User: How does the starting binder sit on this TfoX/Sxy family regulator from Verrucomicrobiales?

Target: MTEDAALADRVADHFTVRAVAFETLKMMGGICFMIRGKMCVGVTRNRLMVRLDPALGDAPLARPGCVPMDLTGRRMKGFFFVHAEGHAEEEDLQGWLDLALEFNPRAKSAKSSKKAR

Starting binder: PKSIKEQIEDIKEQLFILAFLIYGFEDEMSSAGGGGDISEDDLEYYKELKERYKELLKQLKELEKNQ

A model of the two together, with the target as the first chain:
């Protein structure tokens, strides 16, 4: 519990520094960060769960601690776990979060900022 | 062997991971102009995820009855 709370705090801190509007949902088994009404990043058992651009292919797997999000023996493109090795340093964690922010789906987001001038 | 409490926590973790994947797939379908590039293999995987989610919910319910 405390490890996941600490990791979630680090995620929230980064989003706050980047001036990203987010909501957290404490769910059964983890903590999810919602941005523009969409799941962007998750935290469970001291792992970061990220949704990245599928066009990156397997490139993220070259980074320490990154493995496919493979629950049933099959992976979904763009979805990765990042174990503690890959997020222990703040610089590394922040890099993962920025990649997830770049991809965060925006189609049909009712909450995206469409502010007129 | 895992205690009932440990089994419950493991199922909750799996449900969270499945929810993250299922939500991502559903979002992709709604965002990509109605899922025009969704392969048959991807659709089968999505169905497997949803079926696994339902099964794990059933297992969780049974384990919680026995506490």
């Amino acid at each position: 519990m405390t490890e996941d709370a600490a990791l979630a705090d680090r995620v929230a801190d980064h989003f706050t520094v980047r001036a990203v509007a987010f909501e957290t949902l404490k769910m059964m088994g983890g903590i999810c960060f919602m941005i523009r009404g969409k799941m962007c990043v998750g935290v469970t058992r001291n792992r970061l769960m990220v949704r990245l651009d599928p066009a990156l292919g397997d490139a993220p797997l070259a980074r320490p601690g990154c493995v496919p999000m493979d629950l049933t023996g099959r992976r979904m493109k763009g979805f990765f776990f990042v174990h503690a090795e890959g997020h222990a340093e703040e610089e590394d964690l922040q890099g993962w979060l920025d990649l997830a922010l770049e991809f965060n789906p925006r189609a049909k987001s009712a909450k995206s900022s469409k502010k007129a001038r | 062997p895992k205690s009932i409490k440990e089994q419950i926590e493991d199922i909750k973790e799996q449900l969270f991971i499945l929810a993250f994947l299922i939500y991502g797939f559903e979002d992709e379908m709604s965002s990509a102009g109605g899922g025009g590039d969704i392969s048959e293999d991807d659709l089968e995987y999505y169905k497997e995820l949803k079926e696994r989610y339902k099964e794990l919910l059933k297992q969780l319910k049974e384990l919680e009855k026995n506490q």

Advisor: Its first helix lays F16, I17, F20 and L21 across the target's methionine-rich sheet and adjoining loops, flanked by salt bridges. Its second helix reaches the loop around target R74. All structures and binding changes here are computed, not measured.

User: What do F20→I and D27→E do to the starting sequence?

Advisor: F20 lies against target M39, M49 and F79, while D27 pairs with target K38 and R51. Predicted affinity is lower. The binder shifts, I20 misses F79, and the salt bridges disappear; either loss could matter.

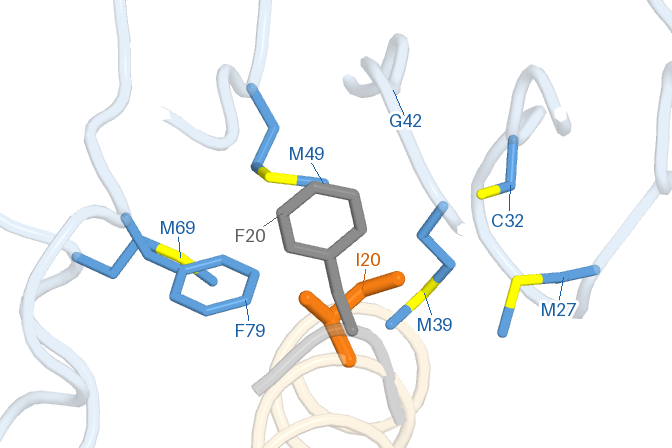
F20→I near target M39, M49 and F79, with the old side chain gray, the new orange and target residues blue. These views use one predicted model apiece and draw its polar contacts as dashes; the text counts only contacts that most of the models share.

User: And F20→L with L49→M?

Advisor: F20 fills the central patch; binder L49 only grazes target T72. This mutant is predicted to bind more weakly. The binder moves and L20 reaches only target M27, C32 and M39, suggesting leucine cannot replace the broad ring.

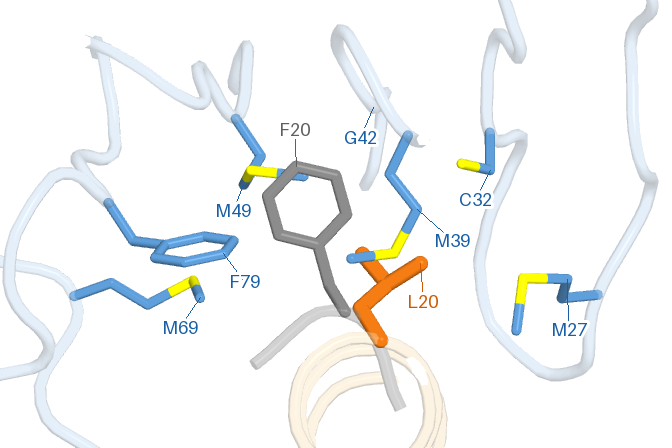
F20→L near target M27, C32 and M39.

User: What about F16→E and G24→L?

Advisor: F16 covers target M27 and G29 through C32, and G24's backbone hydrogen-bonds to target R51. Predicted affinity is far lower. The binder sits differently, with E16 hardly engaged and L24 against target M34 and M39. Charge probably suits F16's nonpolar site poorly, though leucine's bulk may contribute.

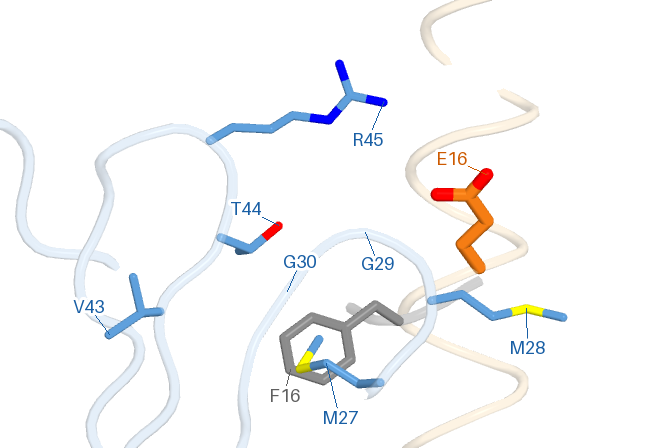
F16→E near target M28, G29 and R45.

User: Suppose I17→M comes with F20→K?

Advisor: Both original residues touch target M49 and M69. The pair is computed to be highly unfavorable. No reliable placement emerges, so the cost of burying lysine is only a plausible explanation.

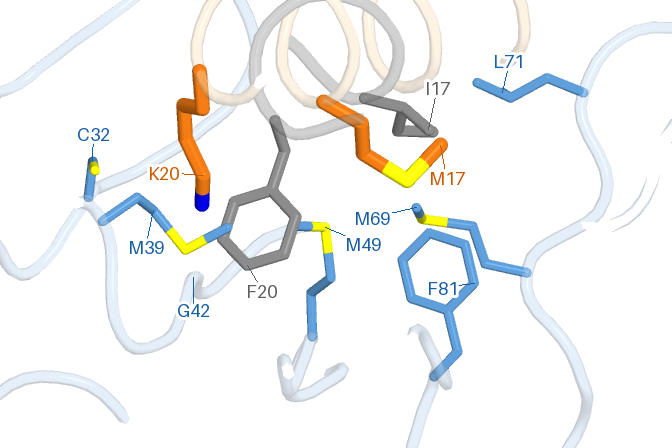
I17→M and F20→K near target M39, M49 and M69.

User: How about I17→L and D41→Y?

Advisor: I17 nestles among target M49, M69, L71 and F81; D41's backbone hydrogen-bonds to target R74. The mutant is inferior by the score. L17 loses M69, and Y41 rests on R74 without that bond. Isoleucine's shape may fit better, but neither mutation is isolated.

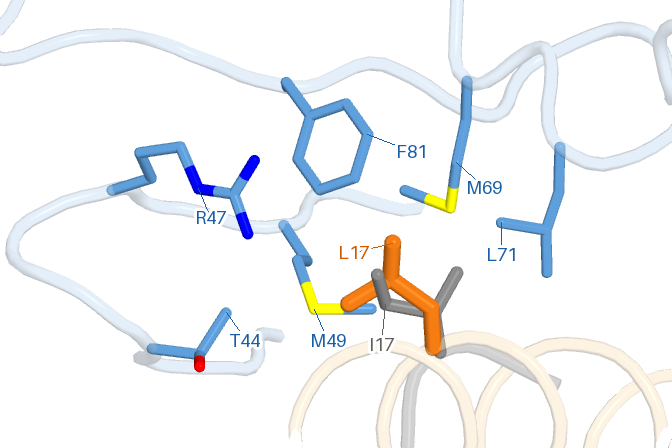
I17→L near target M49, M69 and L71.

User: What happens with K12→W and Y23→I?

Advisor: K12 touches target M28. Y23 meets target K38 and M39 and hydrogen-bonds to the target's G37 backbone. Predicted affinity is about unchanged. W12 keeps M28 and I23 keeps only M39, so the hydrogen bond seems dispensable.

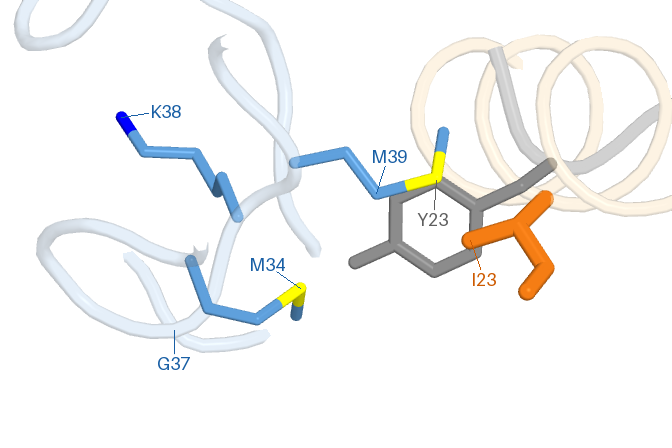
Y23→I near target G37, K38 and M39.

User: And E13→R with L15→I?

Advisor: E13 forms salt bridges with target R45 and R47, while L15 brushes target M28. The mutant is comparable by the score. R13 lies against R45 despite their like charges, and I15 settles on M28. Those bridges may contribute little, perhaps because water competes for them.

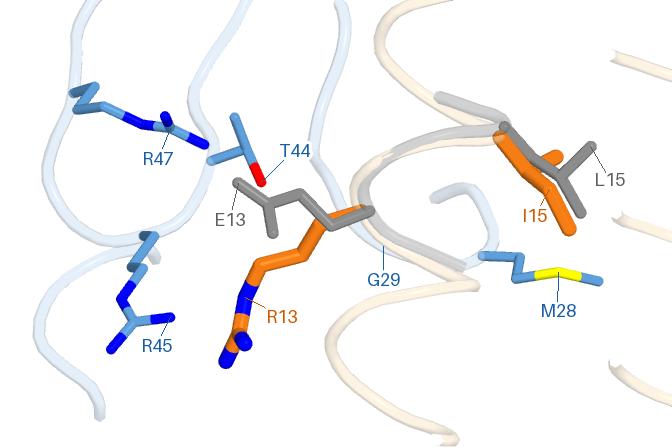
E13→R and L15→I near target M28, R45 and R47.

User: What of I17→N with F20→L?

Advisor: I17 and F20 share the patch around target M49. This mutant is predicted to bind much more weakly. N17 retains only target L71 and F81, and L20 misses target F79. A polar amide on this oily surface probably compounds the ring's loss.

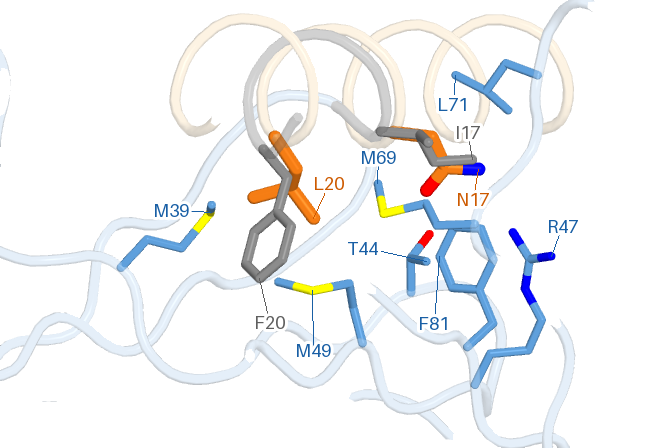
I17→N and F20→L near target M49, L71 and F81.

User: How do L18→F and D27→S fare?

Advisor: L18 touches target L71; D27 bridges target K38 and R51. The combination is computed to be unfavorable. F18 adds target T72, while S27 hydrogen-bonds to R51, likely a poor substitute for charge pairing.

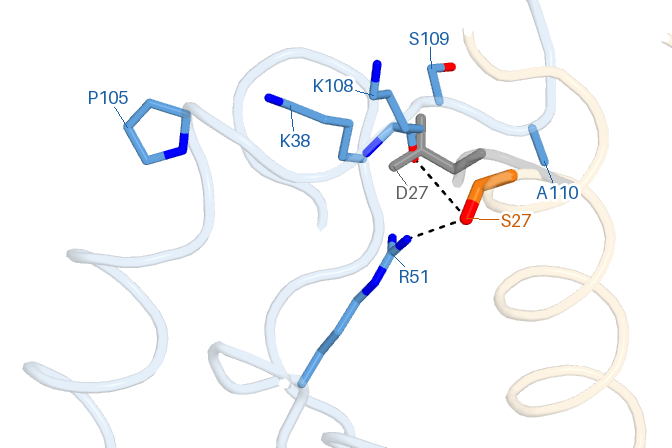
D27→S near target K38, R51 and S109.

User: What about F25→Y and Y45→H?

Advisor: Both original rings touch target M76, and Y45 also lies along target R74, hydrogen-bonding to its backbone. Predicted affinity is higher, making this the parent sequence. Y25 keeps M76, H45 adds target R75 but lacks the hydrogen bond, and binder E44 pairs with R74. The fit to this loop may improve, though the credit cannot be divided.

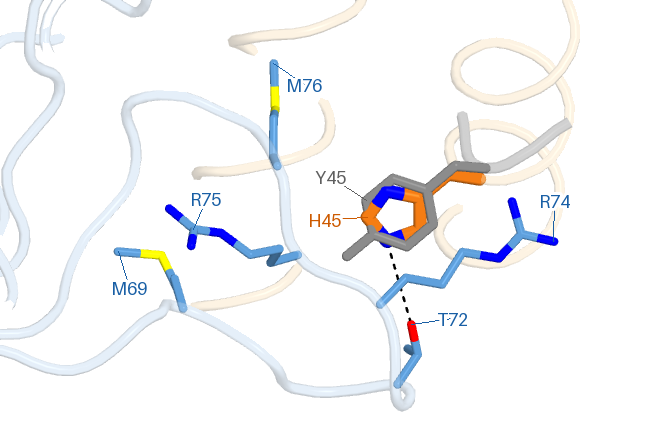
Y45→H near target R74, R75 and M76.

User: And F16→L with I17→M?

Advisor: F16 spans target G29 through C32, beside I17 on target M49 and M69. The mutant is greatly inferior by the score. L16 loses target I31, and M17 loses both methionines. Shape apparently matters here as well as hydrophobicity.

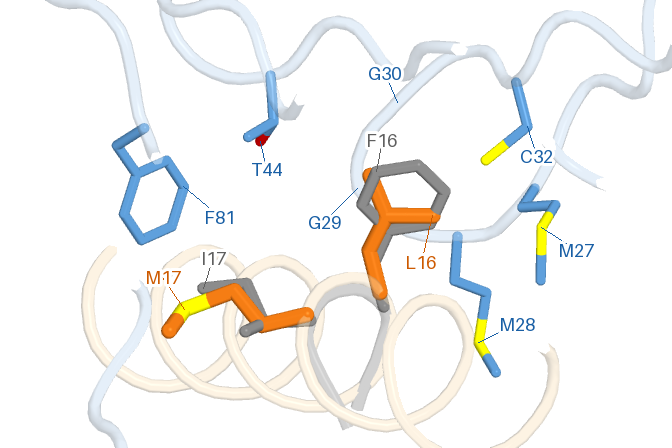
F16→L and I17→M near target G30, C32 and F81.

User: What do E13→G and Y25→L do?

Advisor: E13 pairs with target R45 and R47; Y25 rests on target M76. Predicted affinity is much lower. G13 scarcely reaches the target, while L25 keeps M76. Glycine may destabilize the helix and remove packing, although losing the ring could also matter.

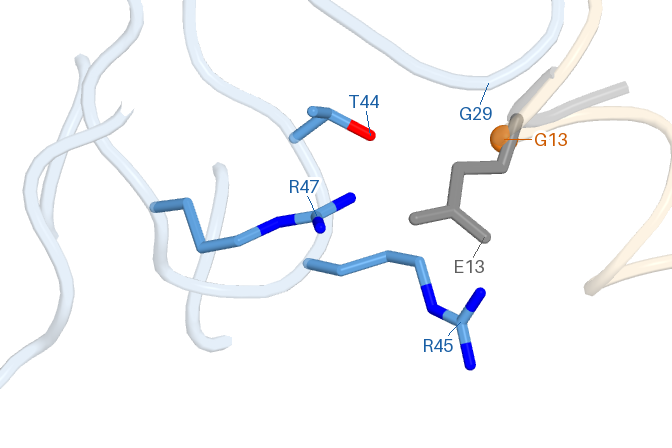
E13→G near target G29, T44 and R45.

User: How about E13→V and L21→M?

Advisor: E13 has those same arginine partners, and L21 touches target M69, M76 and F79. This mutant is predicted to bind more tightly and becomes the parent sequence. V13 leans on target R45, M21 keeps both methionines, and binder H45 gains a hydrogen bond to target R74's backbone. Packing may matter more than charge at 13, but either mutation could drive the gain.

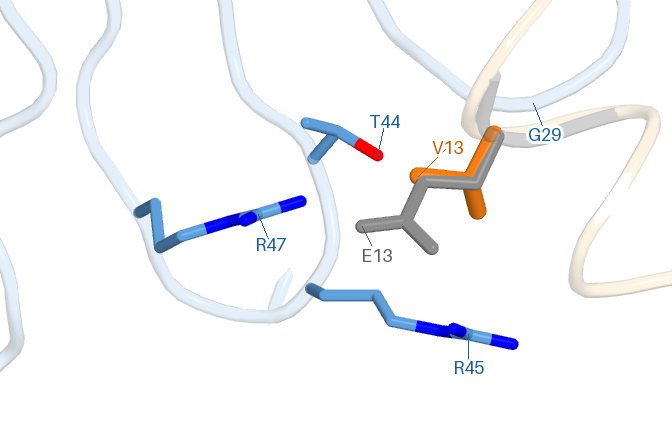
E13→V near target R45 and R47.

User: And Y23→N with K61→A?

Advisor: Y23 now touches only target M39, and K61 makes no lasting contact. The pair is computed to be roughly neutral. N23 still meets M39 and A61 stays clear, suggesting neither original side chain is essential.

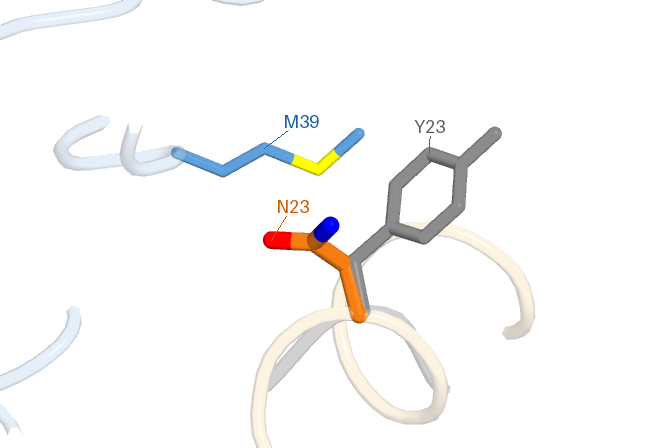
Y23→N beside target M39.

User: What about D27→H and A32→G?

Advisor: D27 touches target K38 and pairs with target R51; A32 has no regular partner. Predicted affinity is lower. H27 keeps only K38. The lost salt bridge is a likely cause, though glycine may also loosen the helix.

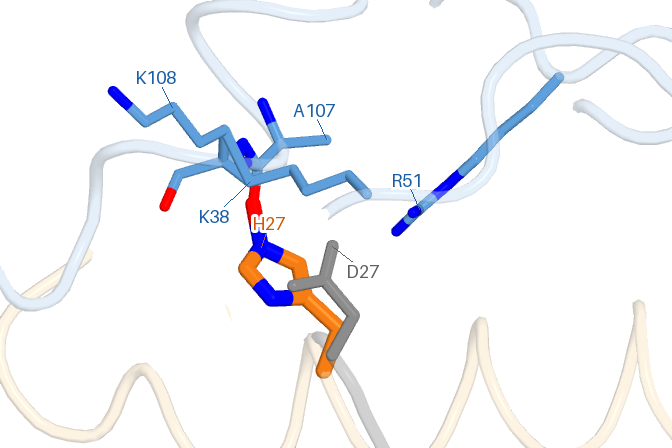
D27→H near target K38 and R51.

User: And D27→H with Q14→E?

Advisor: Q14 touches target L71, and D27 holds target R51. The mutant is inferior by the score. E14 keeps L71, while H27 reaches target S109 and hydrogen-bonds to target K108's backbone. These additions apparently cannot replace the salt bridge.

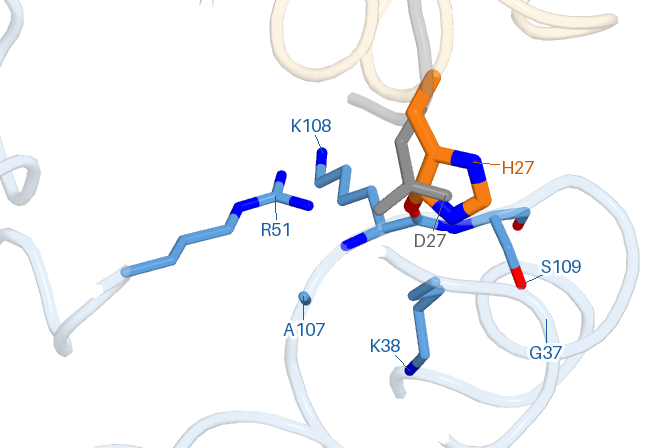
D27→H near target R51, K108 and S109.

User: What happens with A19→M and H45→D?

Advisor: A19 skims target M27 and M39. H45 touches target R74 and M76, hydrogen-bonding to R74's backbone. The mutant is predicted to bind more weakly. M19 contacts M27 and M39 more fully and D45 forms a salt bridge with R74, but binder positions 41 and 45 lose their hydrogen bonds to it. A ring may suit this loop better than a charge.

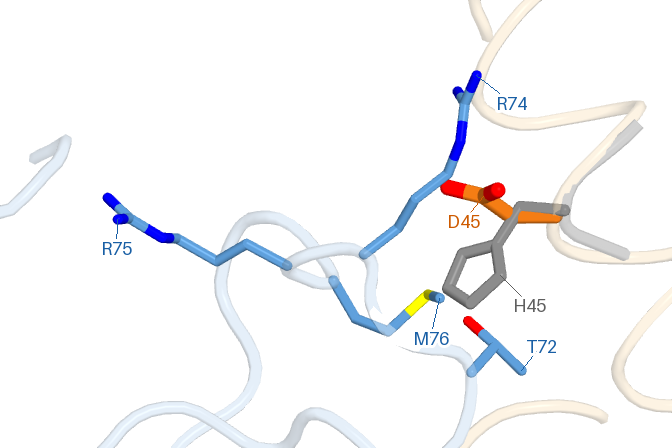
H45→D near target R74 and M76.

User: How about Y23→N and K47→Y?

Advisor: Y23 rests on target M39, while binder K47 has no steady partner. Predicted affinity is essentially the same. N23 adds a hydrogen bond to M39's backbone and Y47 stays unengaged, again suggesting that position 23 is tolerant.

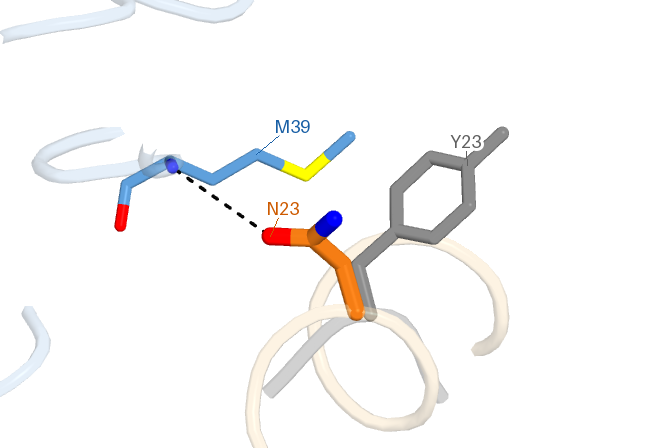
Y23→N beside target M39.

User: Which design is best overall?

Advisor: The parent sequence carrying E13→V, L21→M, F25→Y and Y45→H. Its predicted affinity is far higher than the starting binder's, and its interface is modelled with confidence.

Best design: PKSIKEQIEDIKVQLFILAFMIYGYEDEMSSAGGGGDISEDDLEHYKELKERYKELLKQLKELEKNQ

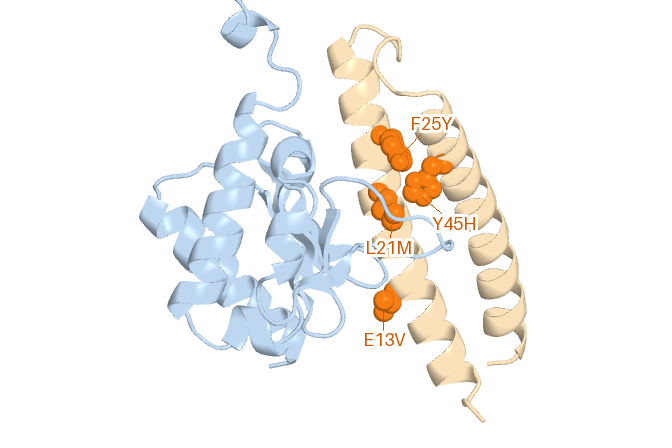
The final complex, with the target pale blue, the binder pale orange and side chains that differ from the start as orange spheres.

User: What does this target want from a binder?

Advisor: The predictions favor a closely fitting hydrophobic center: F16 over target G29 through C32, I17 among target M49, M69, L71 and F81, and F20 between target M39 and F79. Around it, they favor aspartate at binder position 27 facing target R51, valine at 13 together with methionine at 21, and rings at 25 and 45 against target M76. Binder position 23 accepts varied side chains.

They disfavor polar or charged residues in the center, and even hydrophobic substitutes at 16, 17 or 20. Glycine at 13, aspartate at 45 and replacements for D27 also look best avoided. Because the mutations come in pairs, each single-position preference remains an inference.